Substitutions in a minibinder against MsrA

The target is peptide methionine sulfoxide reductase MsrA.

Target sequence: MTKSIVFGSGCFWCSEAVFSIVRGVKSTQPGYAGGTVDNPSYEMVCEGNTGHTEVTKVEYEPEEVSLRELLDIFFFMHDPTSINRQGGDVGYQYRSVIFYSDEDDVPLIRKAMDEAQKNYSKKIVTAVEQLRNFFPAEEYHKDYFKKNPNAGYCRAVIRPKVDKIKHTYEQILVR

Starting binder sequence: MTLKEFKDHIKKLDPDLVFTEADLEAGFEKLGKDPDTATKSEAVKAYRLVIRKHAKNGEQKAAGFRNVRLIVEKYMPDNQ

The predicted pose of the binder on its target:
């Protein structure tokens, strides 16, 4: 039985690229969550007035990868102490956030965050919120890194993040 | 960062995206902003107007929007 969790960690091209190579992740879907506008476009979200965060919805098989392993990757792959930005991506839509659907996951999420804090001198600001809505991003966003590995943003921003994950988490990635 | 420098940077990231320095000047003029004194936020908005006008499809527009932010954050001073 698959489970899902929704992560905001900056650009959703980056988070999809990372989670799509993790063993036990069955699907990844870039999208928008947490805001007040229904069916937002990418352009609307970029303008910053929708309340939405760029997210990746991760569906996983718990017998192949644990929620704790996914959370460890999440906190490793981005700067969770950065308020409303991730590197060069500035705006509320790039905030660090975990949207849960199953309230029984919350204690584990909090524990993983407490452990991750040990790696940061600044306070982790990741929000932990109940998933209220989720709107899939436009089709051309899906699997963007896989489809466009040589595009400028992919070379400059995404590939370094993926390489960092491959170096550190080799044992739990798709080989 | 000059308009020529911005154009050179974004061309390196997306060679298929075509516009001129005059198009960049027009983007700033439309917002009533001076490229020499614009803040990062103002510059992003102006450059994105140009991307919106000249991108051939939604995918190129999205990539352009991200590339604008990347360039502005890398090459413009934090207090501008």
């Amino acid at each position: 039985m698959t489970k899902s969790i929704v992560f905001g960690s900056g650009c959703f091209w980056c988070s999809e690229a990372v989670f799509s190579i993790v063993r036990g992740v069955k699907s990844t879907q870039p999208g928008y969550a947490g805001g007040t506008v229904d069916n937002p476009s990418y352009e609307m979200v970029c303008e910053g007035n929708t309340g939405h965060t760029e997210v990746t919805k991760v569906e996983y098989e718990p017998e192949e990868v644990s929620l704790r392993e996914l959370l460890d990757i999440f906190f490793f792959m981005h700067d969770p102490t950065s308020i409303n930005r991730q590197g060069g991506d500035v705006g509320y839509q790039y905030r660090s956030v975990i949207f849960y659907s199953d309230e029984d996951d919350v204690p584990l999420i909090r524990k993983a965050m407490d452990e991750a804090q040990k790696n940061y001198s600044k306070k982790i600001v990741t929000a932990v919120e109940q998933l209220r809505n989720f709107f899939p991003a436009e089709e051309y966003h899906k699997d963007y890194f896989k489809k466009n590995p040589n595009a400028g943003y992919c070379r400059a921003v995404i590939r370094p993040k993926v390489d960092k994950i491959k170096h550190t988490y080799e044992q739990i990635l798709v080989r | 960062m000059t308009l020529k420098e911005f154009k050179d940077h974004i061309k390196k990231l997306d060679p298929d995206l075509v516009f001129t320095e005059a198009d960049l000047e027009a983007g700033f003029e439309k917002l009533g902003k001076d490229p020499d004194t614009a803040t990062k936020s103002e510059a992003v908005k102006a450059y994105r107007l140009v991307i919106r006008k000249h991108a051939k499809n939604g995918e190129q527009k999205a990539a352009g929007f991200r590339n604008v932010r990347l360039i502005v954050e890398k090459y413009m001073p934090d207090n501008q």

All structures here are computed, and the effect of each substitution is inferred from those predictions rather than measured.

Round 1. Changing the binder's Glu59 to Tyr, Ala62 to Gln and Arg66 to Trp is predicted to reduce affinity sharply compared with the starting design, which remains the current lead. All three sit on helix 4, where Arg66 lies against the target's Cys11, Trp13, Tyr42 and Tyr153 and forms a salt bridge with its Glu54. Tryptophan cannot supply that charge, but the variant has no reliable placement on the target, so the blame cannot be apportioned.

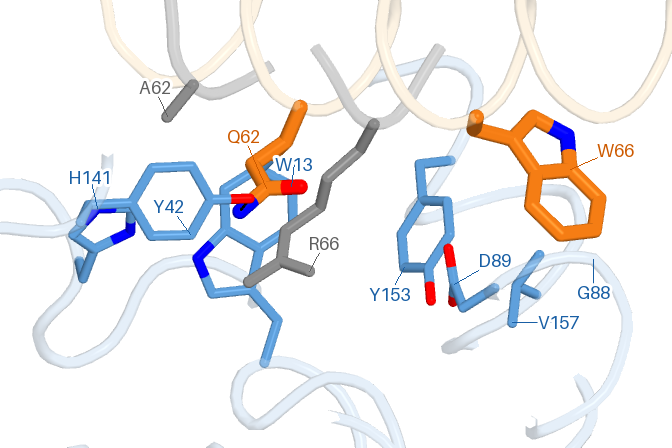
Arg66 to Trp and Ala62 to Gln near target Trp13, Tyr42 and Tyr153, with old side chains gray, new ones orange and target residues blue. Here and below, any dashes link polar atoms that lie close in one sampled model; the discussion ignores those that don't recur across predictions.

Round 2. Predicted affinity after Arg66 to His, Arg69 to Ala and Glu73 to Tyr stands far below that of the current lead. In the lead, Arg69 and Glu73 of helix 4 rest on a target loop at Gly88 and Val90, and Glu73 pairs with target Arg85. No dependable complex emerges, plausibly because the side chains behind two salt bridges go at once.

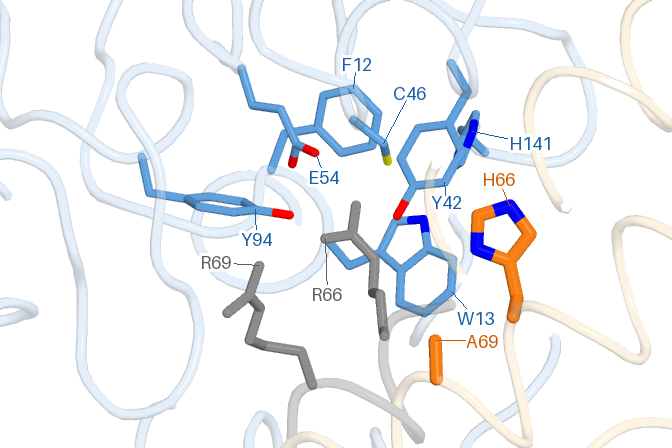
Arg66 to His and Arg69 to Ala, overlaid on the lead's pose, with target Trp13, Tyr42 and Glu54.

Round 3. Carrying Glu59 to Asp, Arg66 to His and Arg69 to Pro, the binder forms a modelled interaction far weaker than the current lead's. Glu59 normally lies against target Tyr140 and Tyr144 and hydrogen bonds to Asn148. Aspartate has less reach and proline tends to break helices, so either could compound the loss of Arg66, though the variant's position is too uncertain to tell.

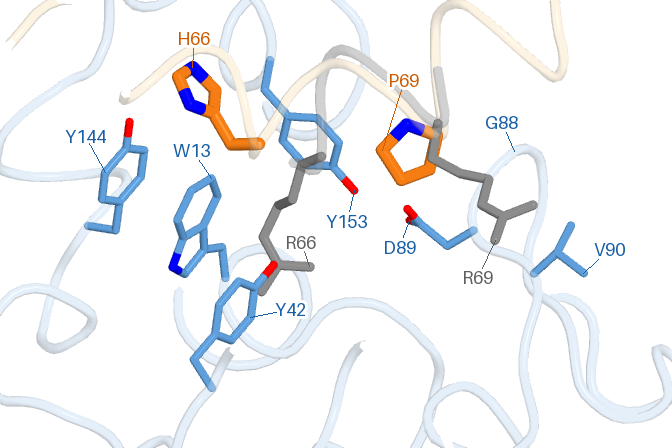
Arg66 to His and Arg69 to Pro, overlaid on the lead's pose, with target Trp13, Gly88 and Val90.

Round 4. Substituting Ala63 to Ser, Arg66 to Ser and Arg69 to Lys is predicted to lower affinity greatly relative to the current lead. Ala63 on helix 4 only grazes target Trp13 and Tyr144, and lysine preserves the charge at 69. Suspicion therefore falls on the short, neutral Ser66, although there is no trustworthy bound structure to check.

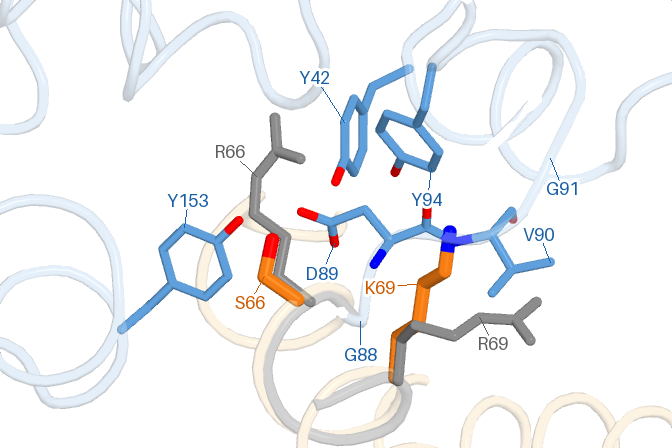
Arg66 to Ser and Arg69 to Lys, overlaid on the lead's pose, with target Tyr42, Asp89 and Tyr153.

Round 5. Computed affinity after Gly58 to Leu, Arg66 to Gln and Glu73 to Lys falls far below that of the current lead. Gly58 on helix 4 makes only glancing contact with target Tyr140. Glutamine removes the charge facing target Glu54, and Lys73 would bring a positive charge toward target Arg85. Both look unfavorable, but the binder cannot be placed with confidence.

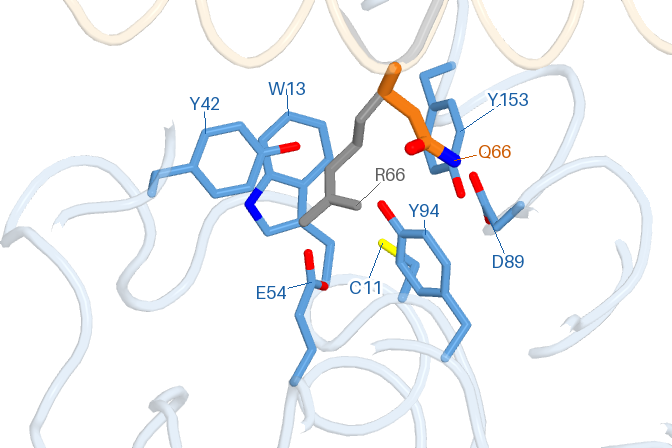
Arg66 to Gln, overlaid on the lead's pose, with target Cys11, Trp13 and Glu54.

Round 6. With Lys11 to Gln, Val18 to Ile and Arg69 to Asn, the binder's predicted interaction is far stronger than the current lead's. Binder positions 11, in helix 1, and 18, in a loop, make no persistent target contact before or after. Asn69 keeps the packing against target Gly88, gives up Val90 and adds a hydrogen bond to Asp89, while binder Glu73 picks up target Gly87. A compact amide probably fits this loop better than arginine, though the other two substitutions may contribute. All three are carried forward as the new lead.

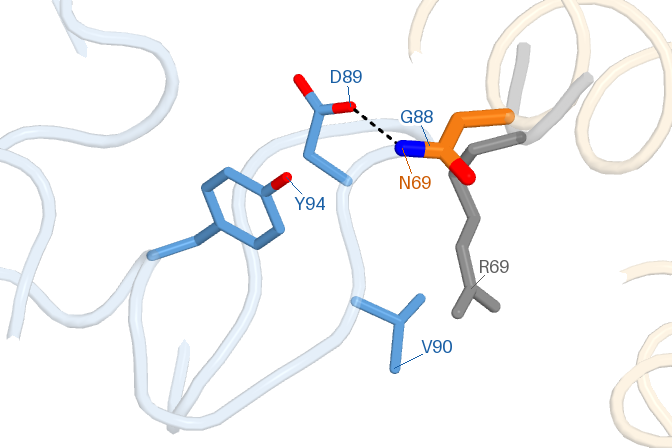
Arg69 to Asn beside target Gly88, Asp89 and Val90.

Round 7. Changing Gly58 to Val, Ala63 to Asn and Arg66 to Phe is expected to reduce affinity severely compared with the current lead. Two small residues with marginal contacts grow, and position 66 loses its charge. No convincing binding mode is found, which suggests that a ring alone may not satisfy a site containing target Glu54, however aromatic its lining.

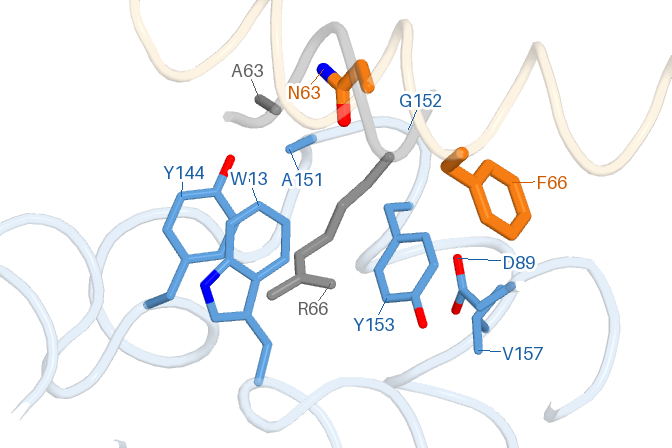
Arg66 to Phe and Ala63 to Asn near target Trp13, Tyr144 and Tyr153.

Round 8. Modelled affinity after Arg48 to Lys, Arg52 to Lys and Arg66 to Glu stands far below the current lead's. On binder helix 3, Arg48 brushes target Cys46 and Arg52 forms a salt bridge with target Glu43. The lysines conserve charge, whereas Glu66 would face the like-charged target Glu54. Repulsion is the likelier explanation, but the variant's geometry is unresolved.

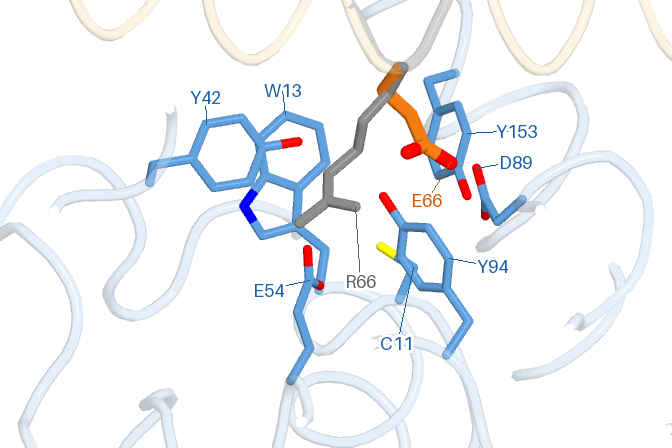
Arg66 to Glu, overlaid on the lead's pose, with target Trp13, Glu54 and Asp89.

Round 9. Carrying Lys61 to Phe, Ala63 to Glu and Glu73 to Lys, all on helix 4, the binder is predicted to interact far more weakly than the current lead. Phe61 meets target Tyr42, Glu43 and Cys46, and Glu63 hydrogen bonds to target Tyr144. However, target Glu43 loses its salt bridges to both Lys61 and Arg52, the latter switching to target Glu47. Lys73 makes no lasting contact, and binder Leu13 leaves target Gly152. The new contacts apparently cannot repay the lost charge pairs.

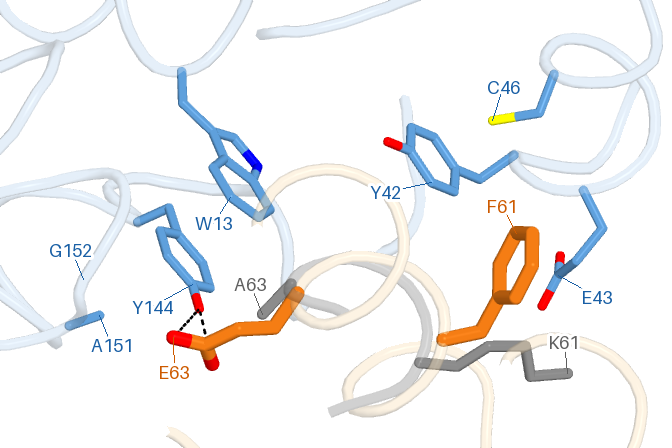
Lys61 to Phe and Ala63 to Glu near target Tyr42, Glu43 and Tyr144.

Round 10. Substituting Leu13 to Arg, Glu73 to Gly and Asp78 to Asn is predicted to reduce affinity relative to the current lead. Leu13 on helix 1 packs against target Gly152 and shares a backbone hydrogen bond with it, whereas Arg13 hardly reaches it. Gly73 gives up the bridge to target Arg85 and the neighboring loop packing. Binder loop position 78 has no steady contact either way, so the first two probably account for the drop.

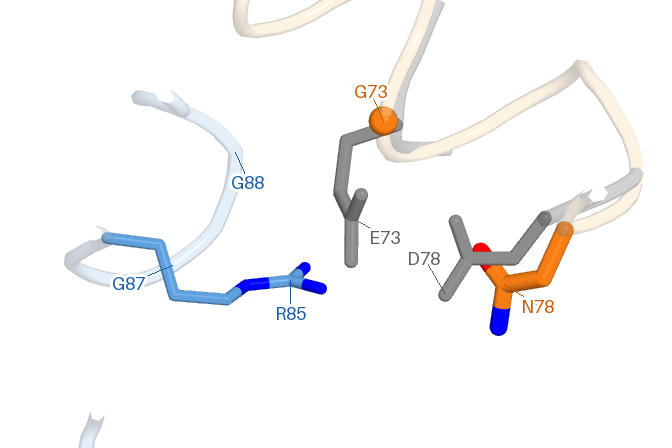
Glu73 to Gly and Asp78 to Asn, with target Arg85, Gly87 and Gly88.

Round 11. Expected affinity after Arg52 to Leu, Arg66 to His and Glu73 to Ile lies far below the current lead's. His66 sits among target Cys11, Trp13, Tyr94 and Tyr153 and hydrogen bonds to Asp89, but makes no bridge to Glu54. Leu52 scarcely meets target Glu43, and Ile73 retains only target Gly88. With three salt bridges gone, filling the site does not appear to be enough.

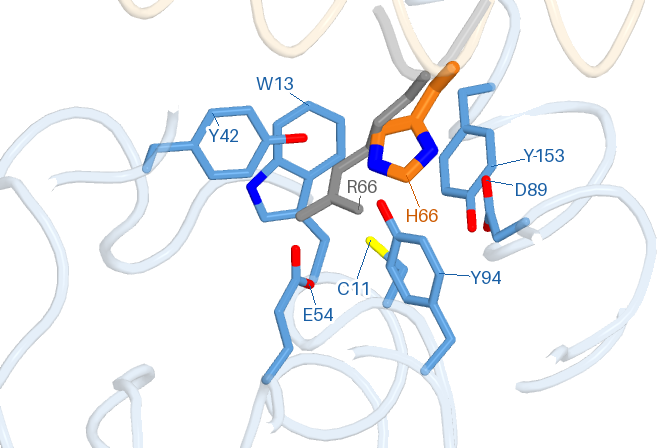
Arg66 to His among target Trp13, Glu54, Asp89 and Tyr94.

Round 12. With Arg48 to Ile, Arg66 to Lys and Asn67 to Gly, the binder forms a computed interaction far weaker than the current lead's. Arg48 and Asn67 only skim target Cys46 and Tyr153, respectively, and lysine keeps the charge at 66. Glycine might loosen helix 4, but without a credible bound arrangement the contacts cannot settle the cause.

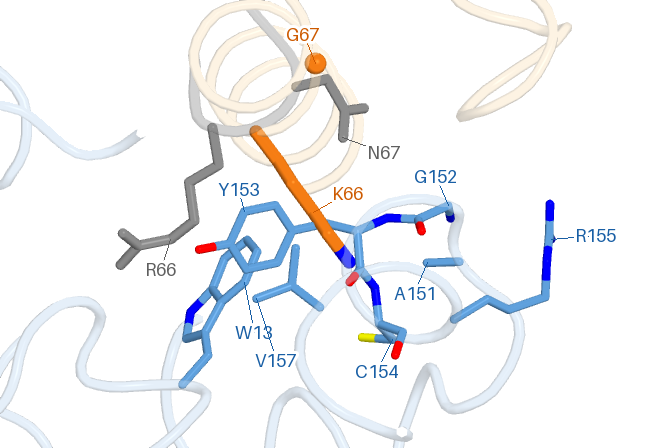
Arg66 to Lys and Asn67 to Gly, overlaid on the lead's pose, with target Trp13, Gly152 and Tyr153.

Round 13. Changing Glu25 to Arg, Arg66 to Lys and Tyr75 to His is predicted to roughly preserve affinity, and the current lead stays. Binder positions 25 and 75, on helices 2 and 4, have no regular target partner. Lys66 retains target Cys11, Trp13 and Tyr153, and trades Tyr42 and Glu54 for a salt bridge to Asp89 and a hydrogen bond to Tyr94. The site seems to accept either long cation, which points to the substitutions at 48 or 67 as the trouble in round 12.

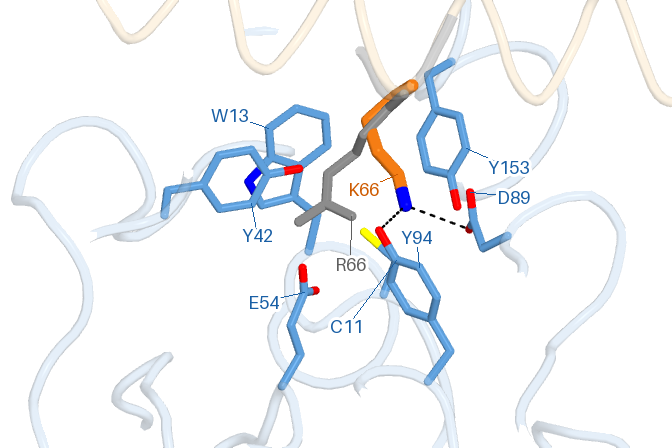
Arg66 to Lys among target Trp13, Glu54, Asp89 and Tyr94.

Round 14. Predicted affinity after Ala62 to Lys, Ala63 to Asn and Phe65 to Tyr stands far below the current lead's. In the lead, Ala62 and Phe65 of helix 4 lie against target Tyr42 and Glu43, respectively. The variant finds no well-defined position despite keeping Arg66, perhaps because larger side chains crowd this face of the helix.

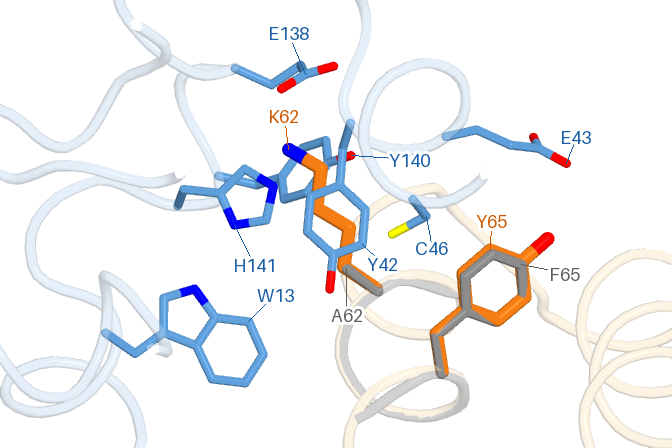
Ala62 to Lys and Phe65 to Tyr, overlaid on the lead's pose, with target Trp13, Tyr42 and Glu43.

Round 15. Carrying Leu24 to Ser, Asn67 to Ile and Glu73 to Asp, the binder forms a modelled interaction stronger than the current lead's. Position 24 on helix 2 has no steady target contact, and Ile67 grazes target Tyr153 as asparagine did. Asp73 keeps the bridge to target Arg85 and the packing on Gly88, though not Gly87, while binder Ala62 gains target Trp13. The shorter acid may let the helix seat better, but no substitution is isolated. All three pass into the new lead.

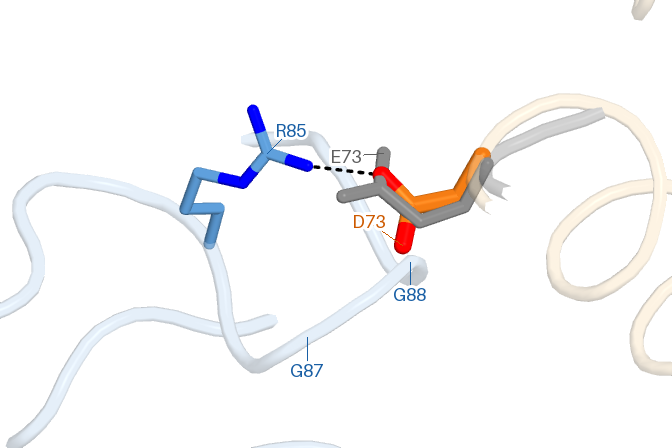
Glu73 to Asp beside target Arg85, Gly87 and Gly88.

Round 16. Substituting Glu59 to Ile, Arg66 to Tyr and Leu70 to Arg is predicted to cut affinity heavily compared with the current lead. There, Glu59 rests on target Tyr140 and Tyr144, and Leu70 of helix 4 on target Val157. The variant cannot be reliably positioned, plausibly because it removes the cation facing target Glu54 and puts one at a hydrophobic contact.

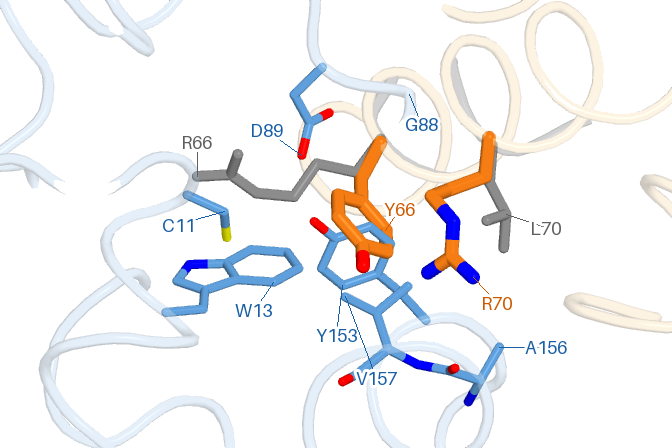
Arg66 to Tyr and Leu70 to Arg, overlaid on the lead's pose, with target Trp13, Tyr153 and Val157.

Round 17. Computed affinity after Leu13 to Thr, Arg52 to Lys and Ile67 to Trp sits below the current lead's. Lys52 maintains the bridge to target Glu43, and Trp67 adds packing against target Gly152 and Tyr153. Thr13, however, loses leucine's contact with target Gly152 and its backbone hydrogen bond to Arg155, and binder Phe65 shifts from target Glu43 to Tyr42. Releasing helix 1 may cost more than tryptophan adds.

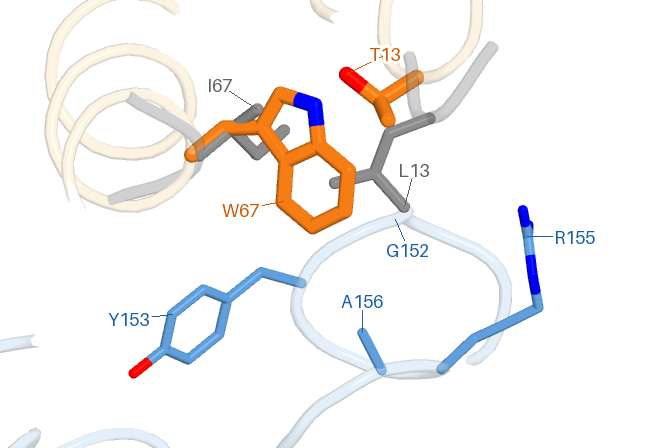
Ile67 to Trp and Leu13 to Thr near target Gly152, Tyr153 and Arg155.

Round 18. With Gln11 to Pro, Gly58 to Pro and Asp73 to Asn, the binder's predicted interaction is far weaker than the current lead's. Asn73 touches target Gly88 and Val90 but loses the Arg85 salt bridge, and binder Asn69 loses its hydrogen bond to target Asp89. Pro58 packs against target Tyr140, while position 11 still lacks a steady partner. The lost polar pairs probably outweigh the contacts gained, although either proline could also disturb its helix.

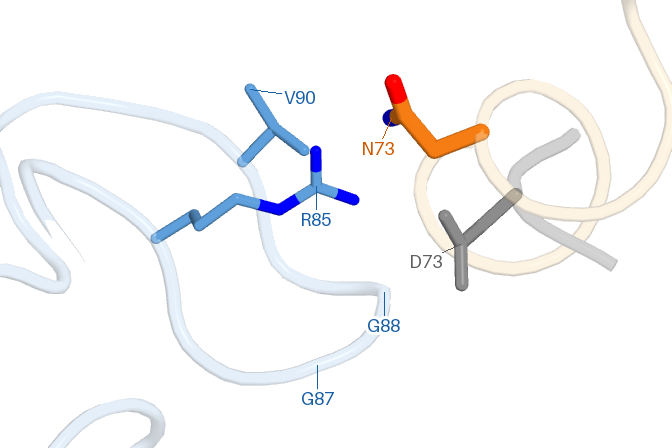
Asp73 to Asn beside target Arg85, Gly88 and Val90.

The best design overall comes from round 15 and is predicted to bind far better than the start, with a confidently modelled interface. It carries Lys11 to Gln, Val18 to Ile, Leu24 to Ser, Asn67 to Ile, Arg69 to Asn and Glu73 to Asp.

Final binder sequence: MTLKEFKDHIQKLDPDLIFTEADSEAGFEKLGKDPDTATKSEAVKAYRLVIRKHAKNGEQKAAGFRIVNLIVDKYMPDNQ

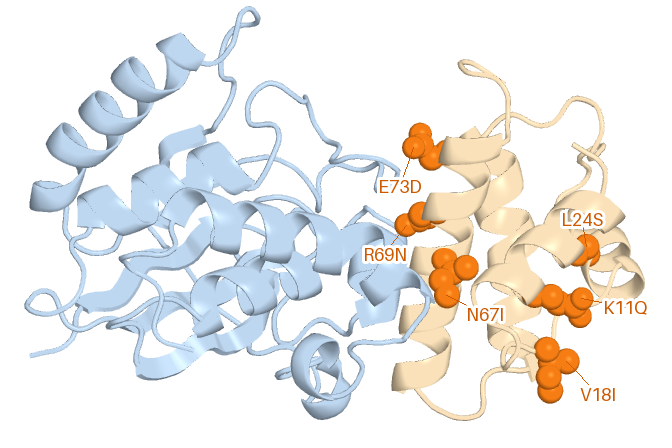
The whole final complex, with the target pale blue, the binder pale orange and side chains that differ from the start as orange spheres.

The predictions favor a binder whose helix 4 presents a long cation at 66, arginine or lysine, to the aromatic site around target Trp13, where it can pair with Glu54 or Asp89. They also favor asparagine at 69 for target Asp89 and an acid at 73 for target Arg85. In the best design, positive side chains at 52 and 61 meet target Glu43, and a small alanine at 62 fits against target Trp13 and Tyr42. Binder Leu13, Glu59, Phe65 and Leu70 supply the surrounding packing.

The models argue against neutral or acidic residues at 66, losing the negative charge at 73, and trading salt bridges for hydrophobic bulk. Because substitutions always come in groups, the case is more tentative against enlarging binder positions 62 and 63, replacing its Leu13, or introducing proline or glycine into its helices.